Designing a nanobody against a WD40 repeat protein

The target is a WD40 repeat domain-containing protein from Actinomadura madurae, and the sequence used here may be a single domain of it. The site is a patch of beta strands bordered by loops, mixing hydrophobic side chains with polar and charged ones.

Target sequence: MGPAPPPPGRRLRGHAAEIRAIAFSPSGRRLATAGLDRTVVVWDAARRSKWAVLTGHSDVVLGLDFSRDDRTLLSSGGDQTITAWDLDLRRAAATVSALR

Starting nanobody (VHH): QVQLQESGGGLVQAGGSLRLSCAASGSLSRFGYVGWYRQAPGKEREQVAGIFIHGFPIYADSVKGRFTISRDNDTVYLQMNSLKPEDTAVYYCAAQEFLDSAGPGEFKYWGQGTQVTVSS

Predicted structure:
Amino acid sequence: MGPAPPPPGRRLRGHAAEIRAIAFSPSGRRLATAGLDRTVVVWDAARRSKWAVLTGHSDVVLGLDFSRDDRTLLSSGGDQTITAWDLDLRRAAATVSALR
Amino acid sequence: QVQLQESGGGLVQAGGSLRLSCAASGSLSRFGYVGWYRQAPGKEREQVAGIFIHGFPIYADSVKGRFTISRDNDTVYLQMNSLKPEDTAVYYCAAQEFLDSAGPGEFKYWGQGTQVTVSS
């Protein structure tokens, strides 16, 4: 169990709108934030700086989940999709409709 | 030209288990996502599970806790436990290529299907 993330503000530097989701990677090396501006920002936790900006959702991003090996981030949005981001390449690997 | 081939279907009694395999003619590393779909007679095809590159799975509610998807470099597996007659269908694997940029994926590759029949 890693350290708790800091509480999100209504806006963080690096996002144009409110944050709706936050997650730490299992290693604690990365923090992901996302929300109303439809972007996912991945931060280098030690440097407290942007590491990647991941765009592609057409509506609010509501959920974030890191894979156990730190290599994949899933994001889910109000656009009814789930996108997997390959963090080694810092880009989308796939987008699918959310399963019910 | 990549081809997907399912195997592992068959007849099983309710409560039993089957393990489906989806083998690609090449490496699965070109695919960002592989999904399992099923279609019963007279019903629309539905996706029941899928797995993203690096092994991140997702499941439909109807199969959560009973089905487990996994992969290695060449093959995606669907372990189906506690099977019910309602799981009777032709099961297909389908894949999306690894995306070069953000945007909706397209299932361009489909297997020919494997029949699963669960008797009561």

Numbering runs sequentially along each chain and follows no antibody scheme. Every structure here is modeled, and every binding outcome is predicted from those models rather than measured. Each step alters the incumbent, the best design so far, and its substitutions carry forward only if the variant takes over that role.

Q: What happens with tryptophan in place of Phe52? This residue, in the binder's CDR2 loop, rests on the target's Leu74, Ile82, Ala84, Ala94 and Val96.

A: Predicted affinity falls sharply, and the variant has no reliable bound position. The larger double ring is probably too bulky for this hydrophobic patch.

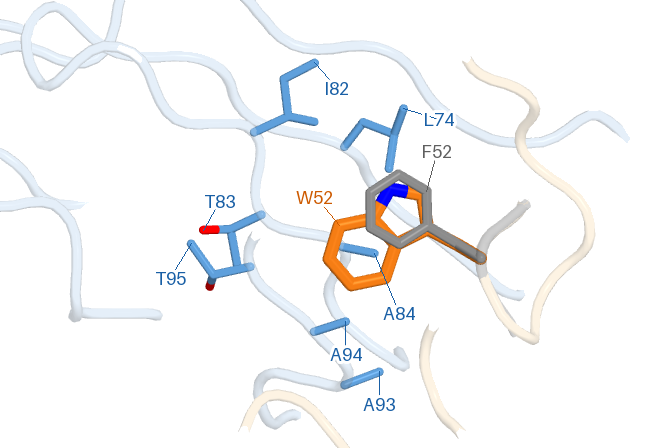
Tryptophan (orange) in place of Phe52 (gray), overlaid on the earlier pose, with target residues including Leu74, Ile82 and Ala84 in blue. Each close-up shows one of several predicted models, with close polar atoms joined by dashes; the text follows the consensus of the predictions, so the two can differ.

Q: How does leucine in place of Phe52 fare against the same five target residues?

A: Again predicted affinity drops steeply, with no convincing complex. Leucine is hydrophobic too, but it may cover too little of the surface that the flat ring spans.

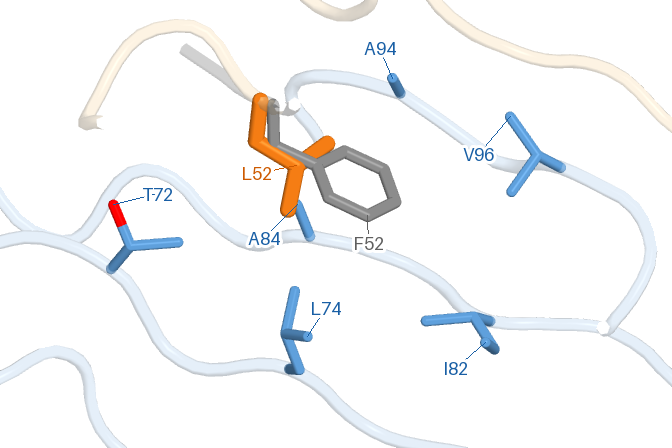
Leucine in place of Phe52, overlaid on the earlier pose near target Leu74, Ile82 and Val96.

Q: What about aspartate in place of Phe52, together with isoleucine in place of the binder's Leu99? That CDR3 leucine lies against target Ala93 and Ala94, and its backbone hydrogen-bonds to that of Ala93.

A: The pair brings a large fall in predicted affinity and no dependable pose. A charge on the hydrophobic patch is a likely cost, though the two effects cannot be separated.

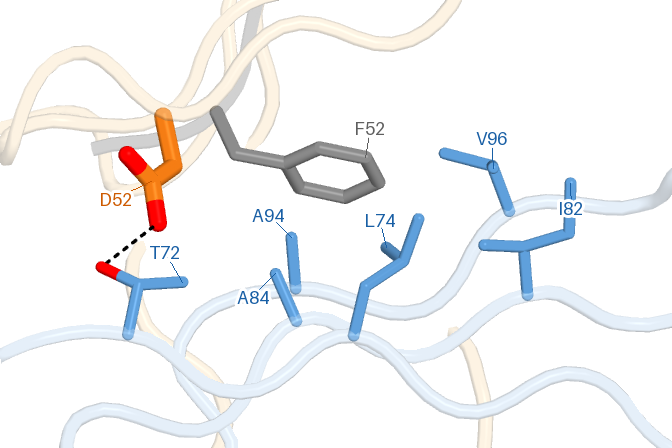
Aspartate in place of Phe52, with target Leu74, Ile82, Ala84 and Val96.

Q: What does proline in place of Tyr33 do? The tyrosine, in CDR1, leans on target Val96.

A: Predicted affinity falls a long way, and the binder's placement becomes uncertain. Proline removes the aromatic ring and restricts the backbone, and either could matter.

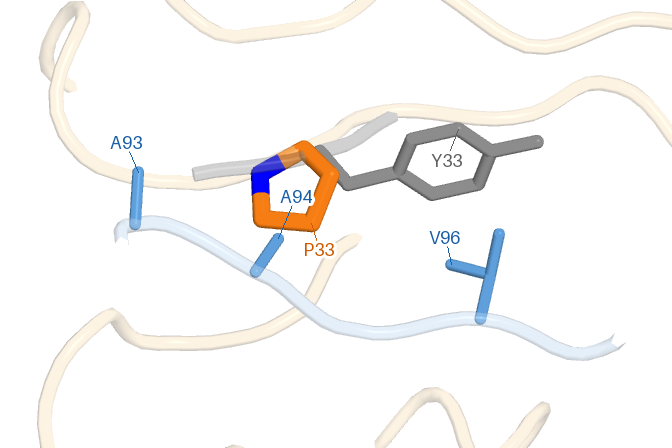
Proline in place of Tyr33, overlaid on the earlier pose near target Ala93, Ala94 and Val96.

Q: What follows from leucine in place of Phe56 and tyrosine in place of Gln96? Phe56, in CDR2, contacts target Asp65, Phe66, Ser67, Thr72 and Leu74, while Gln96, in CDR3, hydrogen-bonds to the backbone of target Thr95.

A: Predicted affinity is far lower, and no trustworthy pose emerges. Losing the ring's broad contact or the glutamine's bond could each be responsible.

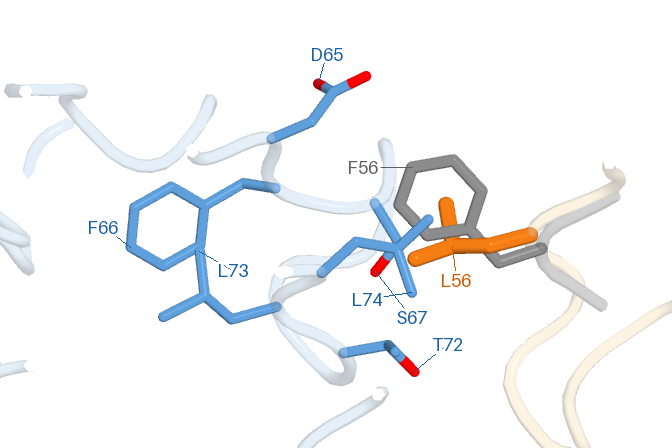
Leucine in place of Phe56, overlaid on the earlier pose near target Asp65, Phe66 and Leu74.

Q: How about arginine in place of Gly32, a CDR1 residue that only grazes target Ala93 and Ala94?

A: Predicted affinity falls, and the complex is no longer modeled with confidence. There may be little room for a side chain here, or the loop may need glycine's flexibility.

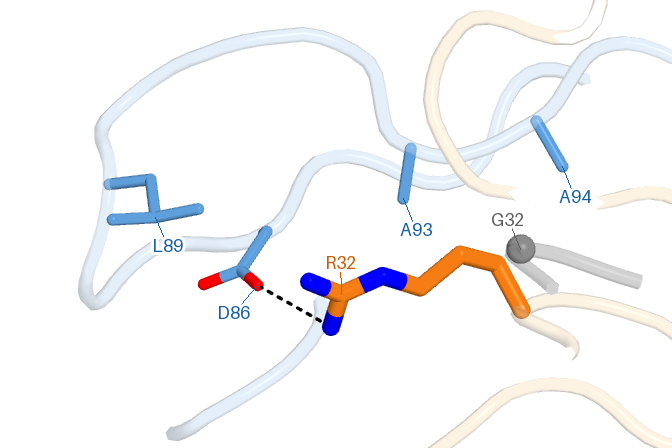
Arginine in place of Gly32, with target Asp86, Leu89, Ala93 and Ala94.

Q: What comes of aspartate in place of Glu97, a CDR3 residue in faint contact with target Ala93?

A: The variant loses predicted affinity and has no settled pose. The charge is unchanged, and so slight a contact does not explain the loss.

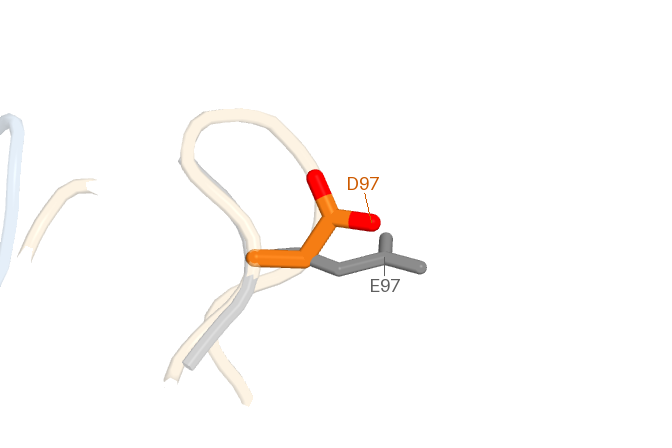
Aspartate in place of Glu97, with no target residue near enough to draw.

Q: What does tyrosine in place of Phe52 do on the hydrophobic patch around target Leu74 and Ile82?

A: Predicted affinity plunges, leaving no credible pose. Tyrosine adds only a hydroxyl, which may crowd the patch or be buried without a partner. Taken with the other replacements, this suggests a need for both phenylalanine's shape and its nonpolar character.

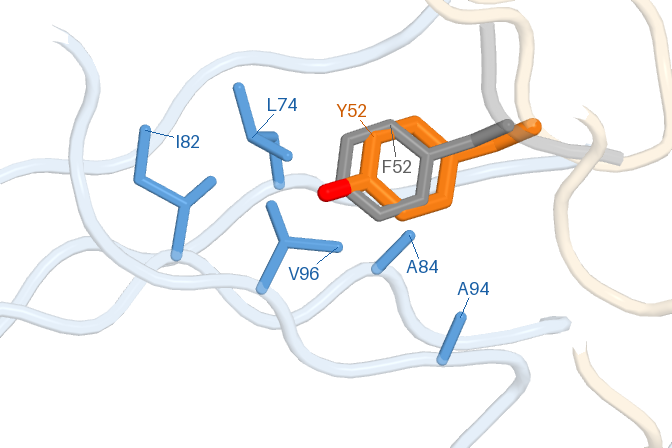
Tyrosine in place of Phe52, with target Leu74, Ile82, Ala84 and Val96.

Q: And leucine in place of Gly32, where the glycine just brushes target Ala93 and Ala94?

A: The fall in predicted affinity is large, and the pose is unreliable. Both a charged and a hydrophobic side chain do poorly, which points to space or backbone shape. The contacts do not say why leucine costs more.

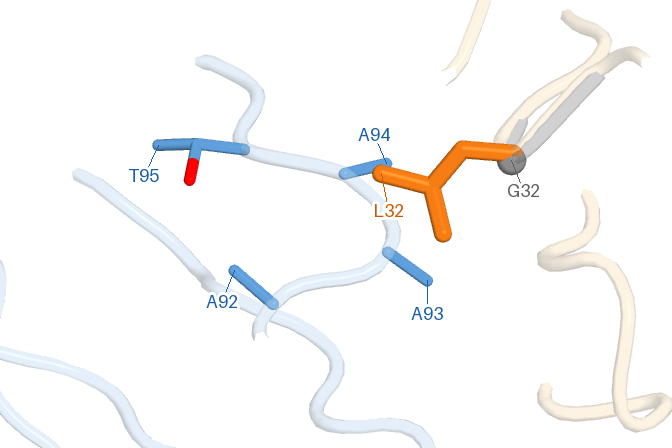
Leucine in place of Gly32, overlaid on the earlier pose beside target Ala92 through Thr95.

Q: What happens with leucine in place of Phe98? This CDR3 ring sits against target Asp86, Leu89, Arg91 and Ala93.

A: Predicted affinity rises, and the variant becomes the incumbent. Leu98 keeps only the Ala93 contact, and the binder's Asp100 loses its salt bridge to target Arg91. These losses do not explain the gain, though a smaller side chain might let the loop settle with less strain.

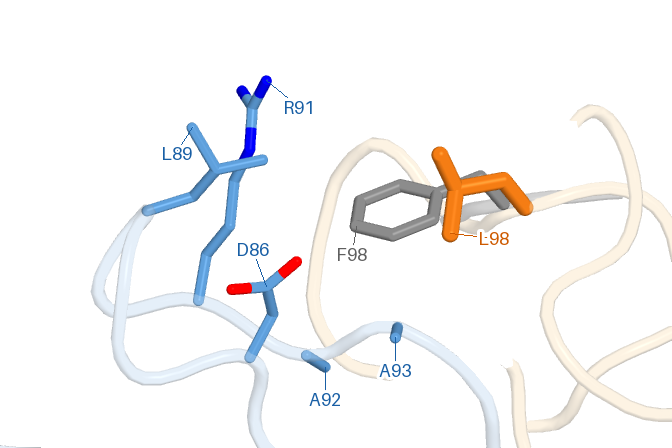
Leucine in place of Phe98, with target Asp86, Leu89, Arg91 and Ala93.

Q: What about tyrosine in place of Phe56 and glutamate in place of Gly105? Phe56 covers the target surface around Phe66 and Thr72, and Gly105, in CDR3, shares a backbone hydrogen bond with target Thr95.

A: Predicted affinity goes down. Tyr56 hydrogen-bonds to target Asp65 and still touches Ser67 and Leu74, but leaves Phe66 and Thr72. Glu105 trades the backbone bond for packing and a hydrogen bond with target Ser97. The new polar contacts apparently fail to repay what is lost, though neither substitution can be blamed alone.

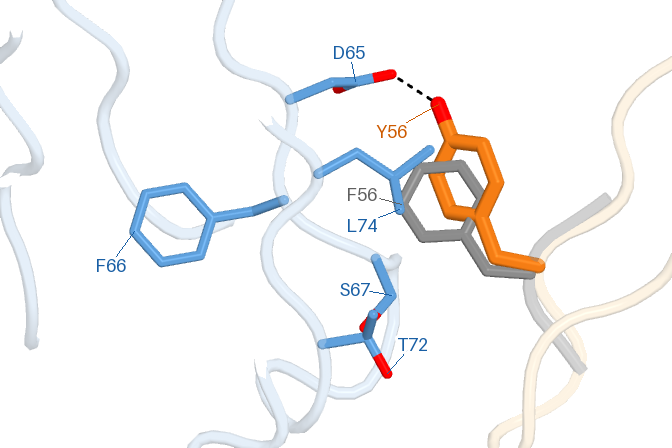
Tyrosine in place of Phe56, with target Asp65, Phe66, Ser67 and Thr72.

Q: How does the design respond to arginine in place of Tyr33 and glutamate in place of Asp100? Tyr33 rests on target Val96, while Asp100, in CDR3, now hardly reaches target Arg91.

A: Predicted affinity falls heavily, with no clear bound arrangement. Arginine may be a poor partner for the hydrophobic valine, but the glutamate could also contribute.

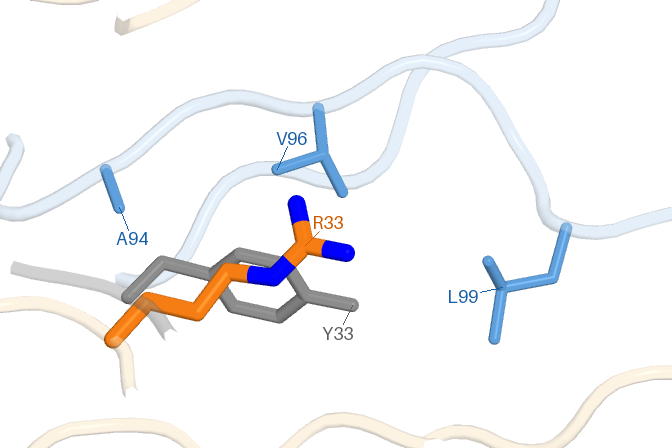
Arginine in place of Tyr33, with target Ala94, Val96 and Leu99.

Q: What does proline in place of Tyr33, the neighbor of target Val96, do now that the binder carries Leu98?

A: As before, predicted affinity drops sharply and the pose is uncertain. Every variant lacking Tyr33 fares badly, consistent with its ring supporting the interface.

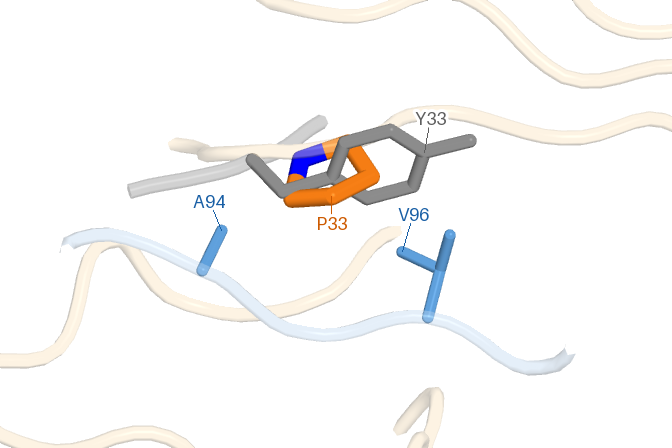
Proline in place of Tyr33, with target Ala94 and Val96.

Q: What comes of proline in place of Ala102 and isoleucine in place of Pro104, both in CDR3? Ala102 contacts target Trp85, and Pro104 only skims target Thr95.

A: Predicted affinity climbs, and both substitutions join the incumbent. Pro102 merely grazes target Gly56, whereas Ile104 lies across target Thr81, Thr95, Val96 and Ser97. The binder's Leu99 gains contact with Thr95, and its Gly103 loses a backbone hydrogen bond to that residue. Isoleucine's broader packing is a plausible benefit, but moving the proline may also reshape the loop, so the credit belongs to the pair.

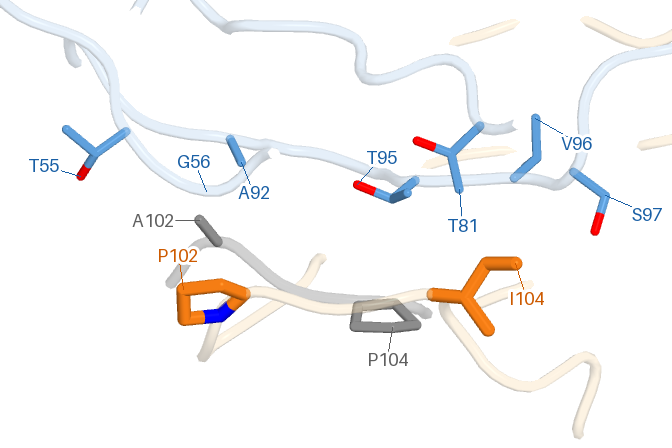
Proline in place of Ala102 and isoleucine in place of Pro104, with target Gly56, Thr81 and Thr95 through Ser97.

Q: How about aspartate in place of Gly55, a CDR2 residue with no consistent target contact?

A: A rise in predicted affinity makes this the incumbent. Asp55 has no lasting target contact either, but its neighbors adjust. The binder's Ile53 now meets target Asp86 and Ala93, and its His54 exchanges a hydrogen bond to Asp86 for one to the backbone of target Arg71. The binder's Leu99 loses its contact with target Thr95. The benefit is probably indirect, through the shape of CDR2.

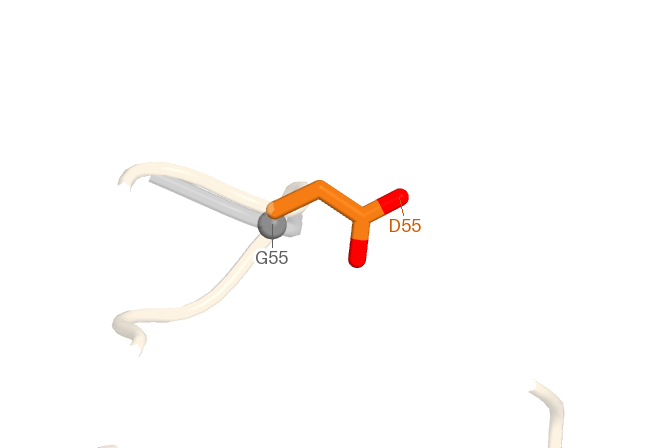
Aspartate in place of Gly55, with no target residue near enough to draw.

Q: What follows from asparagine in place of His54? This CDR2 histidine lies against target Arg71 and hydrogen-bonds to its backbone and side chain, as well as to target Thr72.

A: Predicted affinity falls steeply. Asn54 still touches Arg71 and bonds to Thr72, but the hydrogen bonds to Arg71 are gone. The binder's Ile104 also gains target Thr81 while losing Val96 and Ser97. The shorter amide probably cannot bridge the partners that the ring reaches.

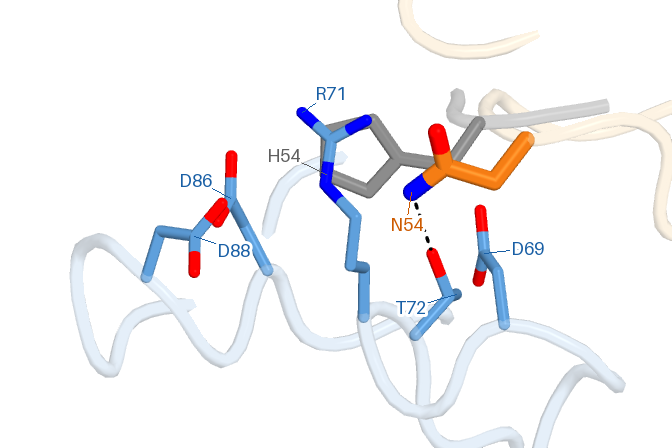
Asparagine in place of His54, with target Arg71, Thr72 and Asp86.

Q: What happens with valine in place of Ile104, which in the incumbent lies along target Thr95, Val96 and Ser97?

A: Predicted affinity holds about level, and the incumbent keeps isoleucine. Val104 retains Thr95 and Val96, suggesting that the reach to Ser97 adds little.

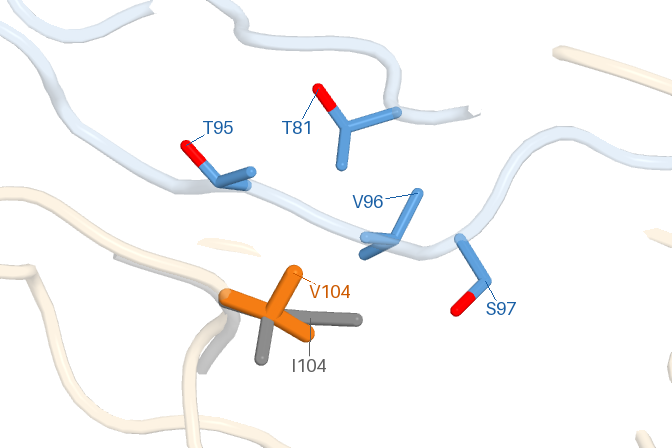
Valine in place of Ile104, with target Thr81, Thr95, Val96 and Ser97.

The best design overall carries aspartate in place of Gly55, leucine in place of Phe98, proline in place of Ala102 and isoleucine in place of Pro104. Its predicted affinity is far above that of the starting nanobody, and its interface is modeled with confidence.

Final sequence: QVQLQESGGGLVQAGGSLRLSCAASGSLSRFGYVGWYRQAPGKEREQVAGIFIHDFPIYADSVKGRFTISRDNDTVYLQMNSLKPEDTAVYYCAAQELLDSPGIGEFKYWGQGTQVTVSS

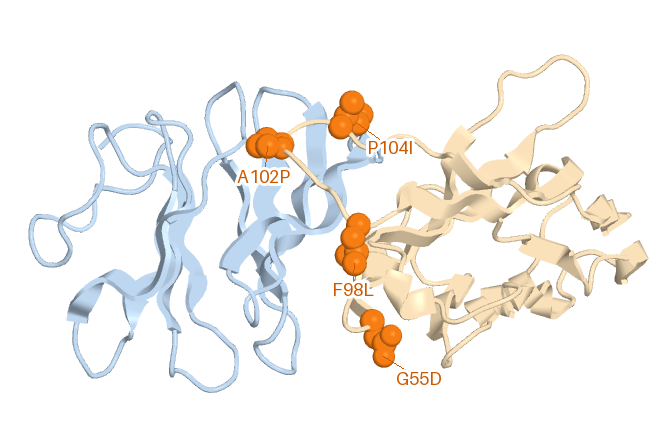
The whole final complex, with the target in pale blue, the binder in pale orange and the side chains that differ from the start as orange spheres.

Against this target, the predictions favor a binder anchored by CDR2. They call for phenylalanine at 52 on the hydrophobic patch around target Leu74, Ile82 and Val96, and histidine at 54 to bond with target Arg71 and Thr72. Aspartate is preferred to glycine at 55, apparently for loop shape. Phenylalanine at 56 also looks worth keeping, though it is only ever changed alongside another residue. In CDR1, the predictions favor glycine at 32 and tyrosine at 33.

The favored CDR3 follows the target strand from Ala92 to Ser97, with the binder's Gln96, Leu99 and Gly105 hydrogen-bonding to its backbone. It keeps glutamate at 97, takes leucine at 98, and pairs proline at 102 with a branched hydrophobic residue, isoleucine or valine, at 104. The predictions argue against resizing the binder's Phe52 or making it polar, adding bulk at 32, putting proline at 33, shortening His54 to asparagine, or assuming that more contacts make a better design.